The target is a phosphoglycolate phosphatase from Desulfovibrionaceae: MKDRAILFDWGGTLMTSMPYYMGAGRGWSHVPAVEGVLDAVQALRSSWTIGLASNASESEDDEVRASLDTIGVGAFIDRIYTYRRVGRPKPWPDFWRYVLSDLGMQPSQVVMVGDNYMDDVWGAANVGMHAVWLNLGSPDVRKGDRYRTIHNYSELPGVLADMGFM

The starting design is a 76-residue minibinder: MYTEEELEEAYDELWEIIQSNDGDKDEEILERARDIVEKSPDDFDLILSDMGQRIWEDSGLSDEQVDALFSVLFSR

Predicted starting complex, target first:
Amino acid sequence: MKDRAILFDWGGTLMTSMPYYMGAGRGWSHVPAVEGVLDAVQALRSSWTIGLASNASESEDDEVRASLDTIGVGAFIDRIYTYRRVGRPKPWPDFWRYVLSDLGMQPSQVVMVGDNYMDDVWGAANVGMHAVWLNLGSPDVRKGDRYRTIHNYSELPGVLADMGFM
Amino acid sequence: MYTEEELEEAYDELWEIIQSNDGDKDEEILERARDIVEKSPDDFDLILSDMGQRIWEDSGLSDEQVDALFSVLFSR
């Protein structure tokens, strides 16, 4: 039983943008993976429950997984949490409370990784979780008691260790 | 409950108060944010999230001011 979870946003975090559904028989658009993300999730697999936390309002879980499969990540995602499934989006506390309850974890056991500061970083930290701001767009570095900044996924293990996740 | 247009107007008013604040409008800002949340249907939660992101990016508020505002704006 794993005692920690790490959650990723979808567009801008796992994939370079949000994919779109192309209709029956065509599936999802082919949006590239963010550089380094497959290696990162593979490295986390043995020690972390891995999830998606997304404001997607229209996609069912199996559709989300099919999209993630296009970049080879779908098999590593243990949990899918979307606005559609939860009924509330990020950064609202009820979104995170649903997630924490489903995981059976305290906030301090869970890390949110995302590119949107308000939804992903502030939202998660506000309920006591840890967060990682994935800042692909600038050299800015921000940190707080519960969050760190990375500019690429090779930095993720180091910041997780800095936040106490050996 | 707000229509989307009424929410946009309320946001514009909040934005103007934020920009004119010399430290004398901190409580008014929070009261306006609370009113926005109370009058916005749940369908608008993503719009409120986008407004919060714009405030963080462009408003010039300190981190402490942003945290106080967000604690009210995203309280439900």

The site on the target combines a loop running from R88 to W92 with a helical patch bearing Y117, M118 and W122, and R142 lies at one edge. The binder meets it mainly with its third and fourth helices and its tail. All structures and outcomes here are computed, with no binding experiment behind them. Each variant is built on the current lead, the best design so far, and compared with it.

True or false: a variant combining W56E, F70V and F74W is predicted to outperform the starting design.

Result: False, it is predicted to underperform. In helix 3, W56 lies against the target's Y117, W133 and R142. Glutamate gives up the aromatic contacts, touches M118 and forms a salt bridge with R142, while the binder's D63 loses its own bridge to that arginine. V70 and W74 keep their predecessors' partners. With three edits at once, we cannot single out a cause.

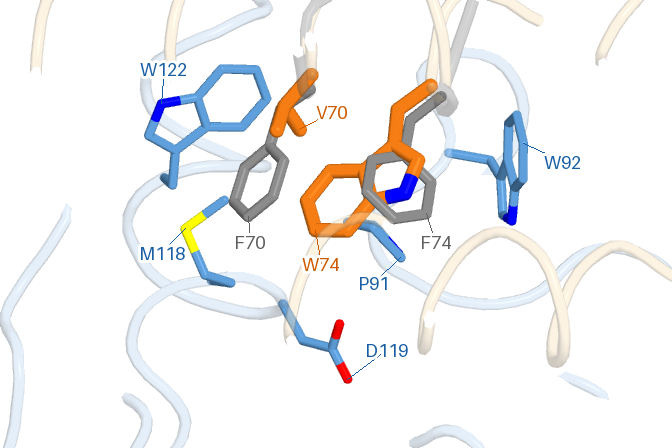
F74W and F70V near the target's P91, W92, M118 and W122, with old side chains in gray, new ones in orange and target residues in blue. Throughout, dashed lines are the polar contacts of just the one model drawn; only those that persist from model to model count as bonds in the text.

Can you tell me whether L48A is predicted to improve on the current lead?

Result: Yes, an improvement, and it becomes the lead. This helix 3 position rests against the target's W92 as either leucine or alanine. A methyl group may be all that fits comfortably beside the broad indole ring. An unfavorable approach between the binder's R76 and the target's R88, both positive, also disappears, though the binder's L46 loses touch with Y83 and P89.

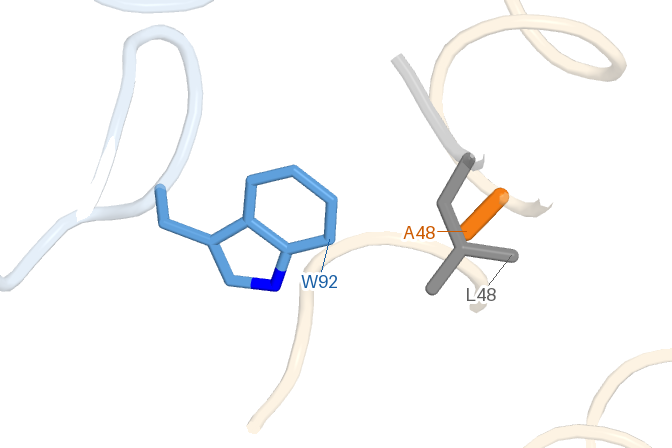
L48A beside the target's W92.

Is A48M bad news for predicted binding?

Result: Yes, very bad news. Methionine still touches the target's W92, but over in helix 4, D67 loses the target's Y117 and W122, and F70 loses Y117. Since alanine beats both leucine and methionine, a long side chain here probably keeps the binder from settling across the site.

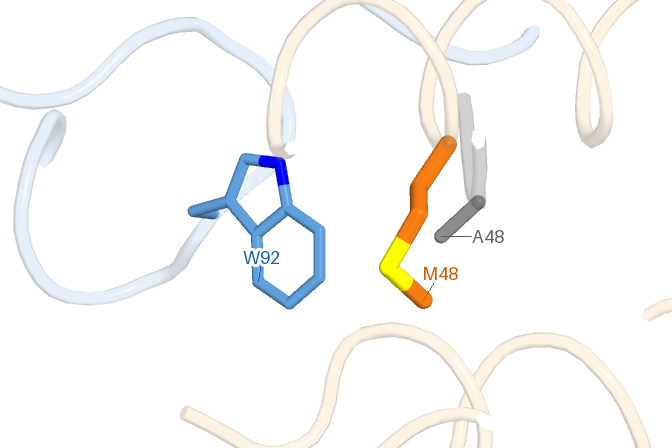
A48M beside the target's W92.

If we make L73Y, would you expect a stronger or weaker binder?

Result: Much weaker, by prediction. Both leucine and tyrosine at this helix 4 position only graze the target's W92, yet the whole binder shifts. New hydrogen bonds form to the target's D119, Y117 and R142, but D45 loses its salt bridge with R88, and both D45 and A48 come off W92. The larger, more polar ring may disturb how the binder's helices sit together.

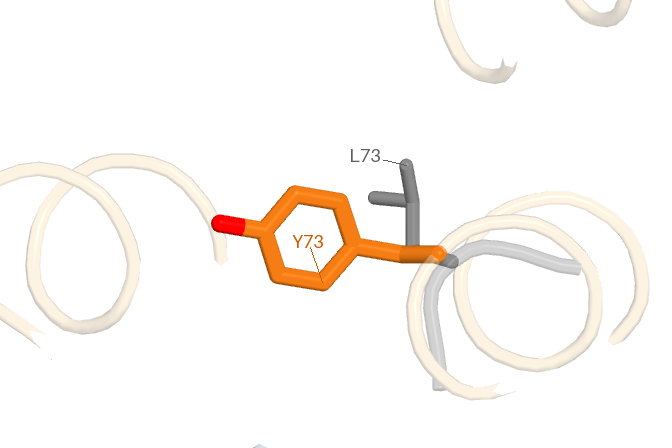
L73Y, with no target residue near enough to draw.

Statement: I36A, D42G and S49V together would impair predicted recognition of the target. True?

Result: True, and severely. Neither I36 in helix 2 nor the loop residue D42 has a steady target contact in the lead, and their replacements have none either. Position 49 in helix 3 moves from the target's W92 to M118. A smaller side chain at 36 or a flexible glycine at 42 could loosen the binder's fold, but this variant cannot separate the edits.

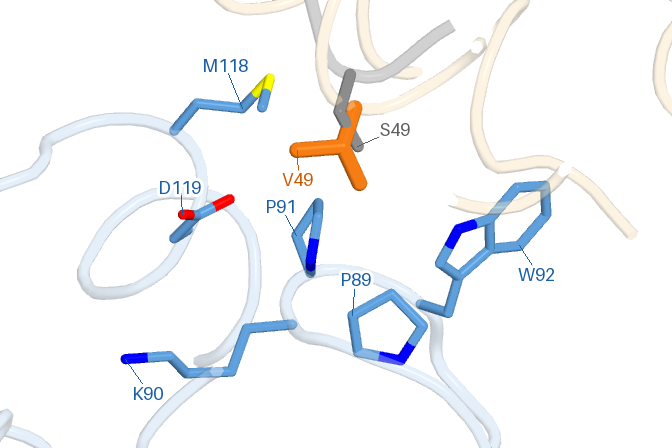
S49V among the target's P89, W92, M118 and D119.

True or false: F70R is predicted to outperform the current lead.

Result: False, it is predicted to do worse. From helix 4, F70 covers the target's Y117, M118 and W122. Arginine keeps the last two but loses Y117, and the binder's A48 and Q53 lose contacts too. A flexible, charged side chain seems a poor substitute for a flat ring on this largely nonpolar patch.

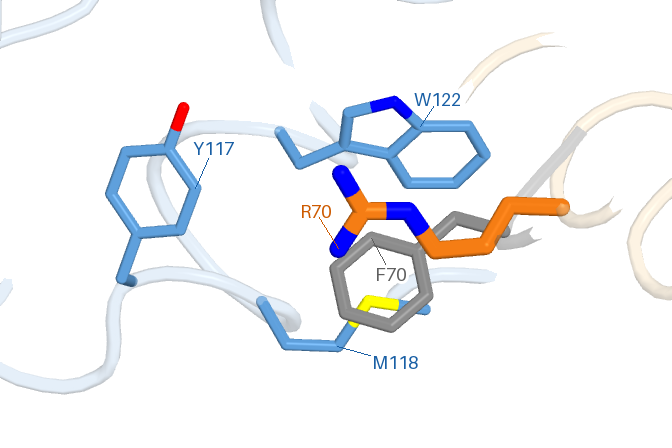
F70R against the target's Y117, M118 and W122.

Would F74W, on its own, be a predicted improvement?

Result: No, a step backward. In the binder's tail, either ring touches the target's P91, W92, M118 and W122, bridging both halves of the site. Tryptophan adds no partner, while A48 loses the target's W92 and R76 loses a backbone hydrogen bond to R88. Phenylalanine may already fill the available space.

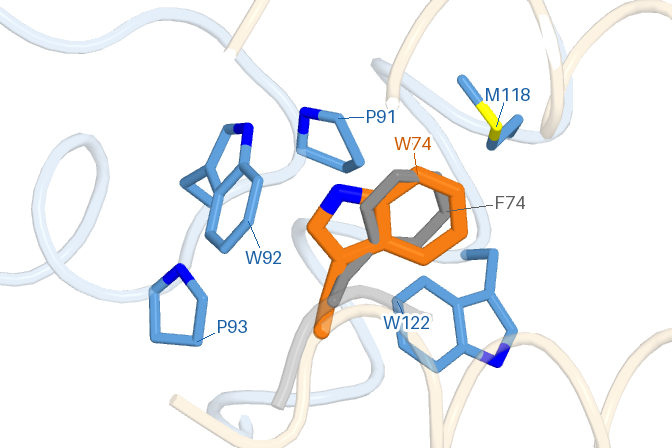
F74W among the target's P91, W92, M118 and W122.

Does F70L spell trouble for predicted binding?

Result: Yes, serious trouble. Like arginine, leucine holds the target's M118 and W122 but loses Y117. Hydrogen bonds from the binder's Q53 to N116 and from D67 to Y117 also go. Being nonpolar is apparently not enough, and the shape of the aromatic ring probably matters.

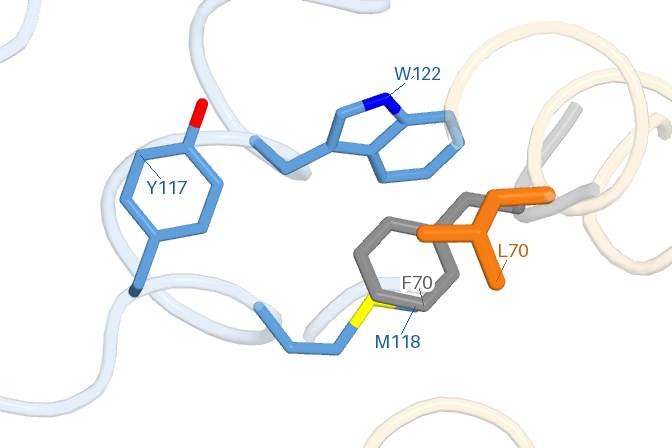
F70L against the target's Y117, M118 and W122.

With D45S, D63V and R76F together, is the modelled binder stronger or weaker?

Result: Neither, it is comparable, and the lead stays. S45 in helix 3 keeps the target's W92 but gives up the salt bridge with R88. V63 in helix 4 gives up the bridge with R142, and F76 at the tail's end only brushes R88, W92 and P93. Exposed salt bridges compete with water and may add little here, although the edits could also offset one another.

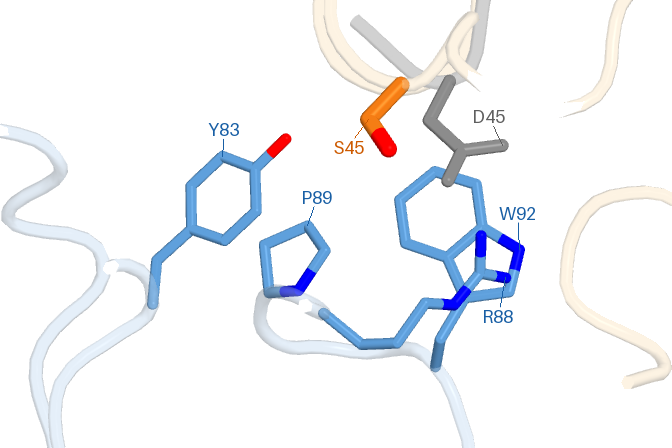
D45S near the target's R88, P89 and W92.

Statement: S49V alone would impair predicted recognition. True?

Result: Not true; predicted recognition improves, and this becomes the lead. Serine and valine both touch the target's W92, but valine offers the ring more nonpolar surface, a plausible source of the gain. The binder's L46 also regains Y83 and P89. The earlier loss with this edit therefore probably came from I36A, D42G or the combination.

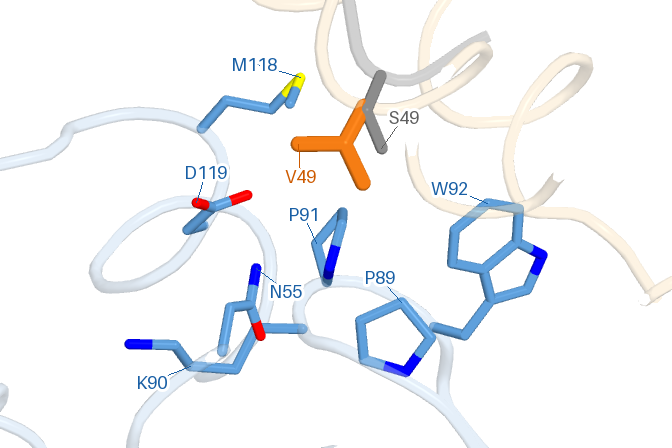
S49V among the target's P89, W92, M118 and D119.

True or false: Q53N is predicted to outperform the current lead.

Result: False, the two tie, so we keep glutamine. Both amides hydrogen-bond from helix 3 to the target's N116 and D119. The shorter asparagine loses M118, while the binder's V49 picks up P89. Either length seems to serve this polar spot.

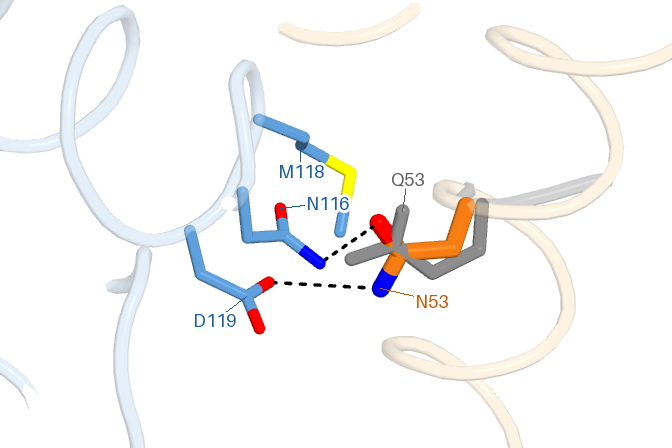
Q53N near the target's N116, M118 and D119.

Would you say that E8L, V37A and W56L together are a predicted improvement?

Result: Yes, and all three carry into the new lead. Positions 8 and 37, in helices 1 and 2, have no steady target contact before or after. L56 keeps tryptophan's contact with the target's Y117 but leaves R142. The backbone of the binder's R76 gains a hydrogen bond to that of D94, while D67 and F70 lose contacts. These changes do not clearly explain the gain, and no single edit can take the credit.

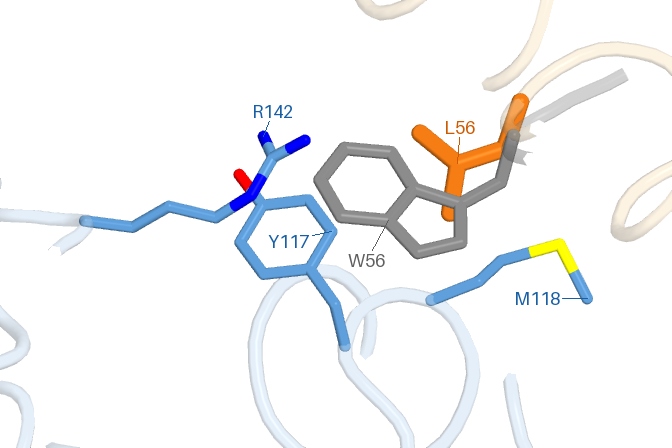
W56L near the target's Y117, M118 and R142.

Is L46M bad news for predicted binding?

Result: No, neither good nor bad, and leucine stays. Both side chains reach from helix 3 to the target's Y83 and P89, which seem to accept either medium-sized nonpolar group. The binder's D67 regains Y117 and W122, to no evident benefit.

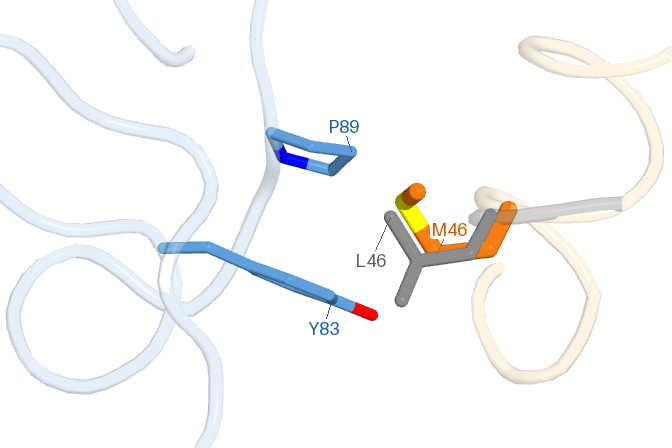
L46M against the target's Y83 and P89.

If we make M1S, is the modelled binder stronger or weaker?

Result: Neither, so the lead is unchanged. The binder's first residue makes no steady target contact as methionine or serine, which fits a neutral outcome.

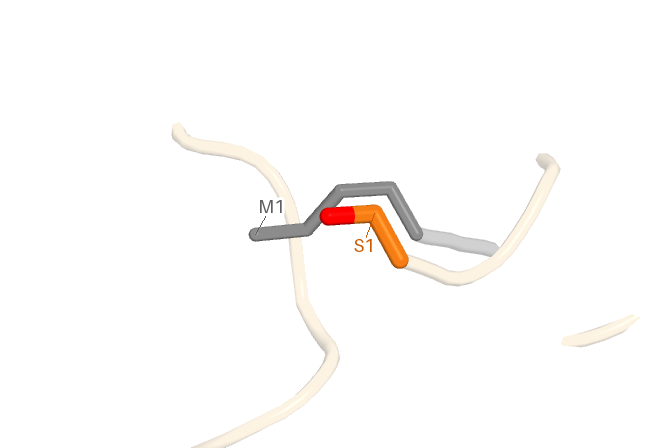
M1S, with no target residue near enough to draw.

Statement: D67G would impair predicted recognition. True?

Result: Not true; predicted recognition holds steady, and the edit is not kept. In this lead, D67 in helix 4 only skims the target's W122, as does glycine. Even though the binder's V49 slips off W92, removing this side chain appears to cost little.

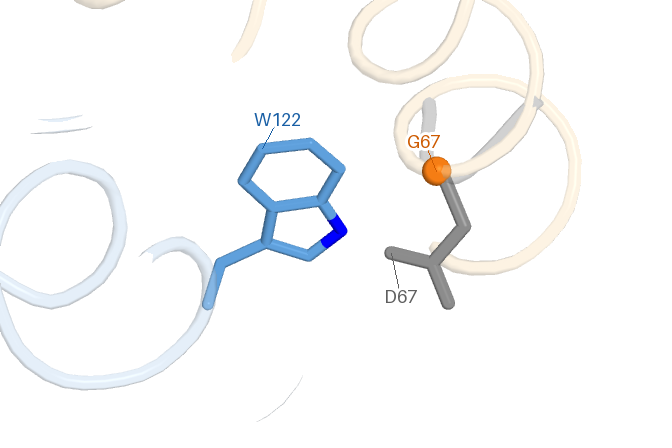
D67G beside the target's W122.

The best design overall carries E8L, V37A, L48A, S49V and W56L. It is predicted to bind far better than the start, with a confidently modelled interface.

Its sequence is: MYTEEELLEAYDELWEIIQSNDGDKDEEILERARDIAEKSPDDFDLIAVDMGQRILEDSGLSDEQVDALFSVLFSR

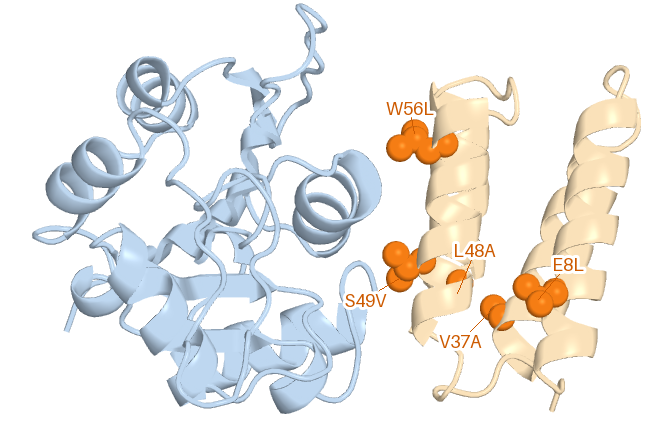
The final complex, with the target in pale blue, the binder in pale orange and side chains that differ from the start as orange spheres.

What does this target want from a binder? The predictions favor closely fitted nonpolar side chains around its W92, M118 and W122. Against W92, that means a small alanine at binder position 48 and valine at 49. They favor phenylalanine at 70, over M118 and W122, and at 74, where the ring links that patch to P91 and W92. Leucine or methionine serves at 46, either amide at 53, and leucine at 56 suits Y117, though it was tried only alongside other edits.

The binder's D42 and D45 pair with the target's R88, and D63 with R142, but the bridges from 45 and 63 appear negotiable, as does the side chain at 67. The predictions argue against long side chains at 48, leucine or arginine at 70, tyrosine at 73 and tryptophan at 74. They also suggest caution with I36A and D42G together, even though neither position held a steady target contact when edited.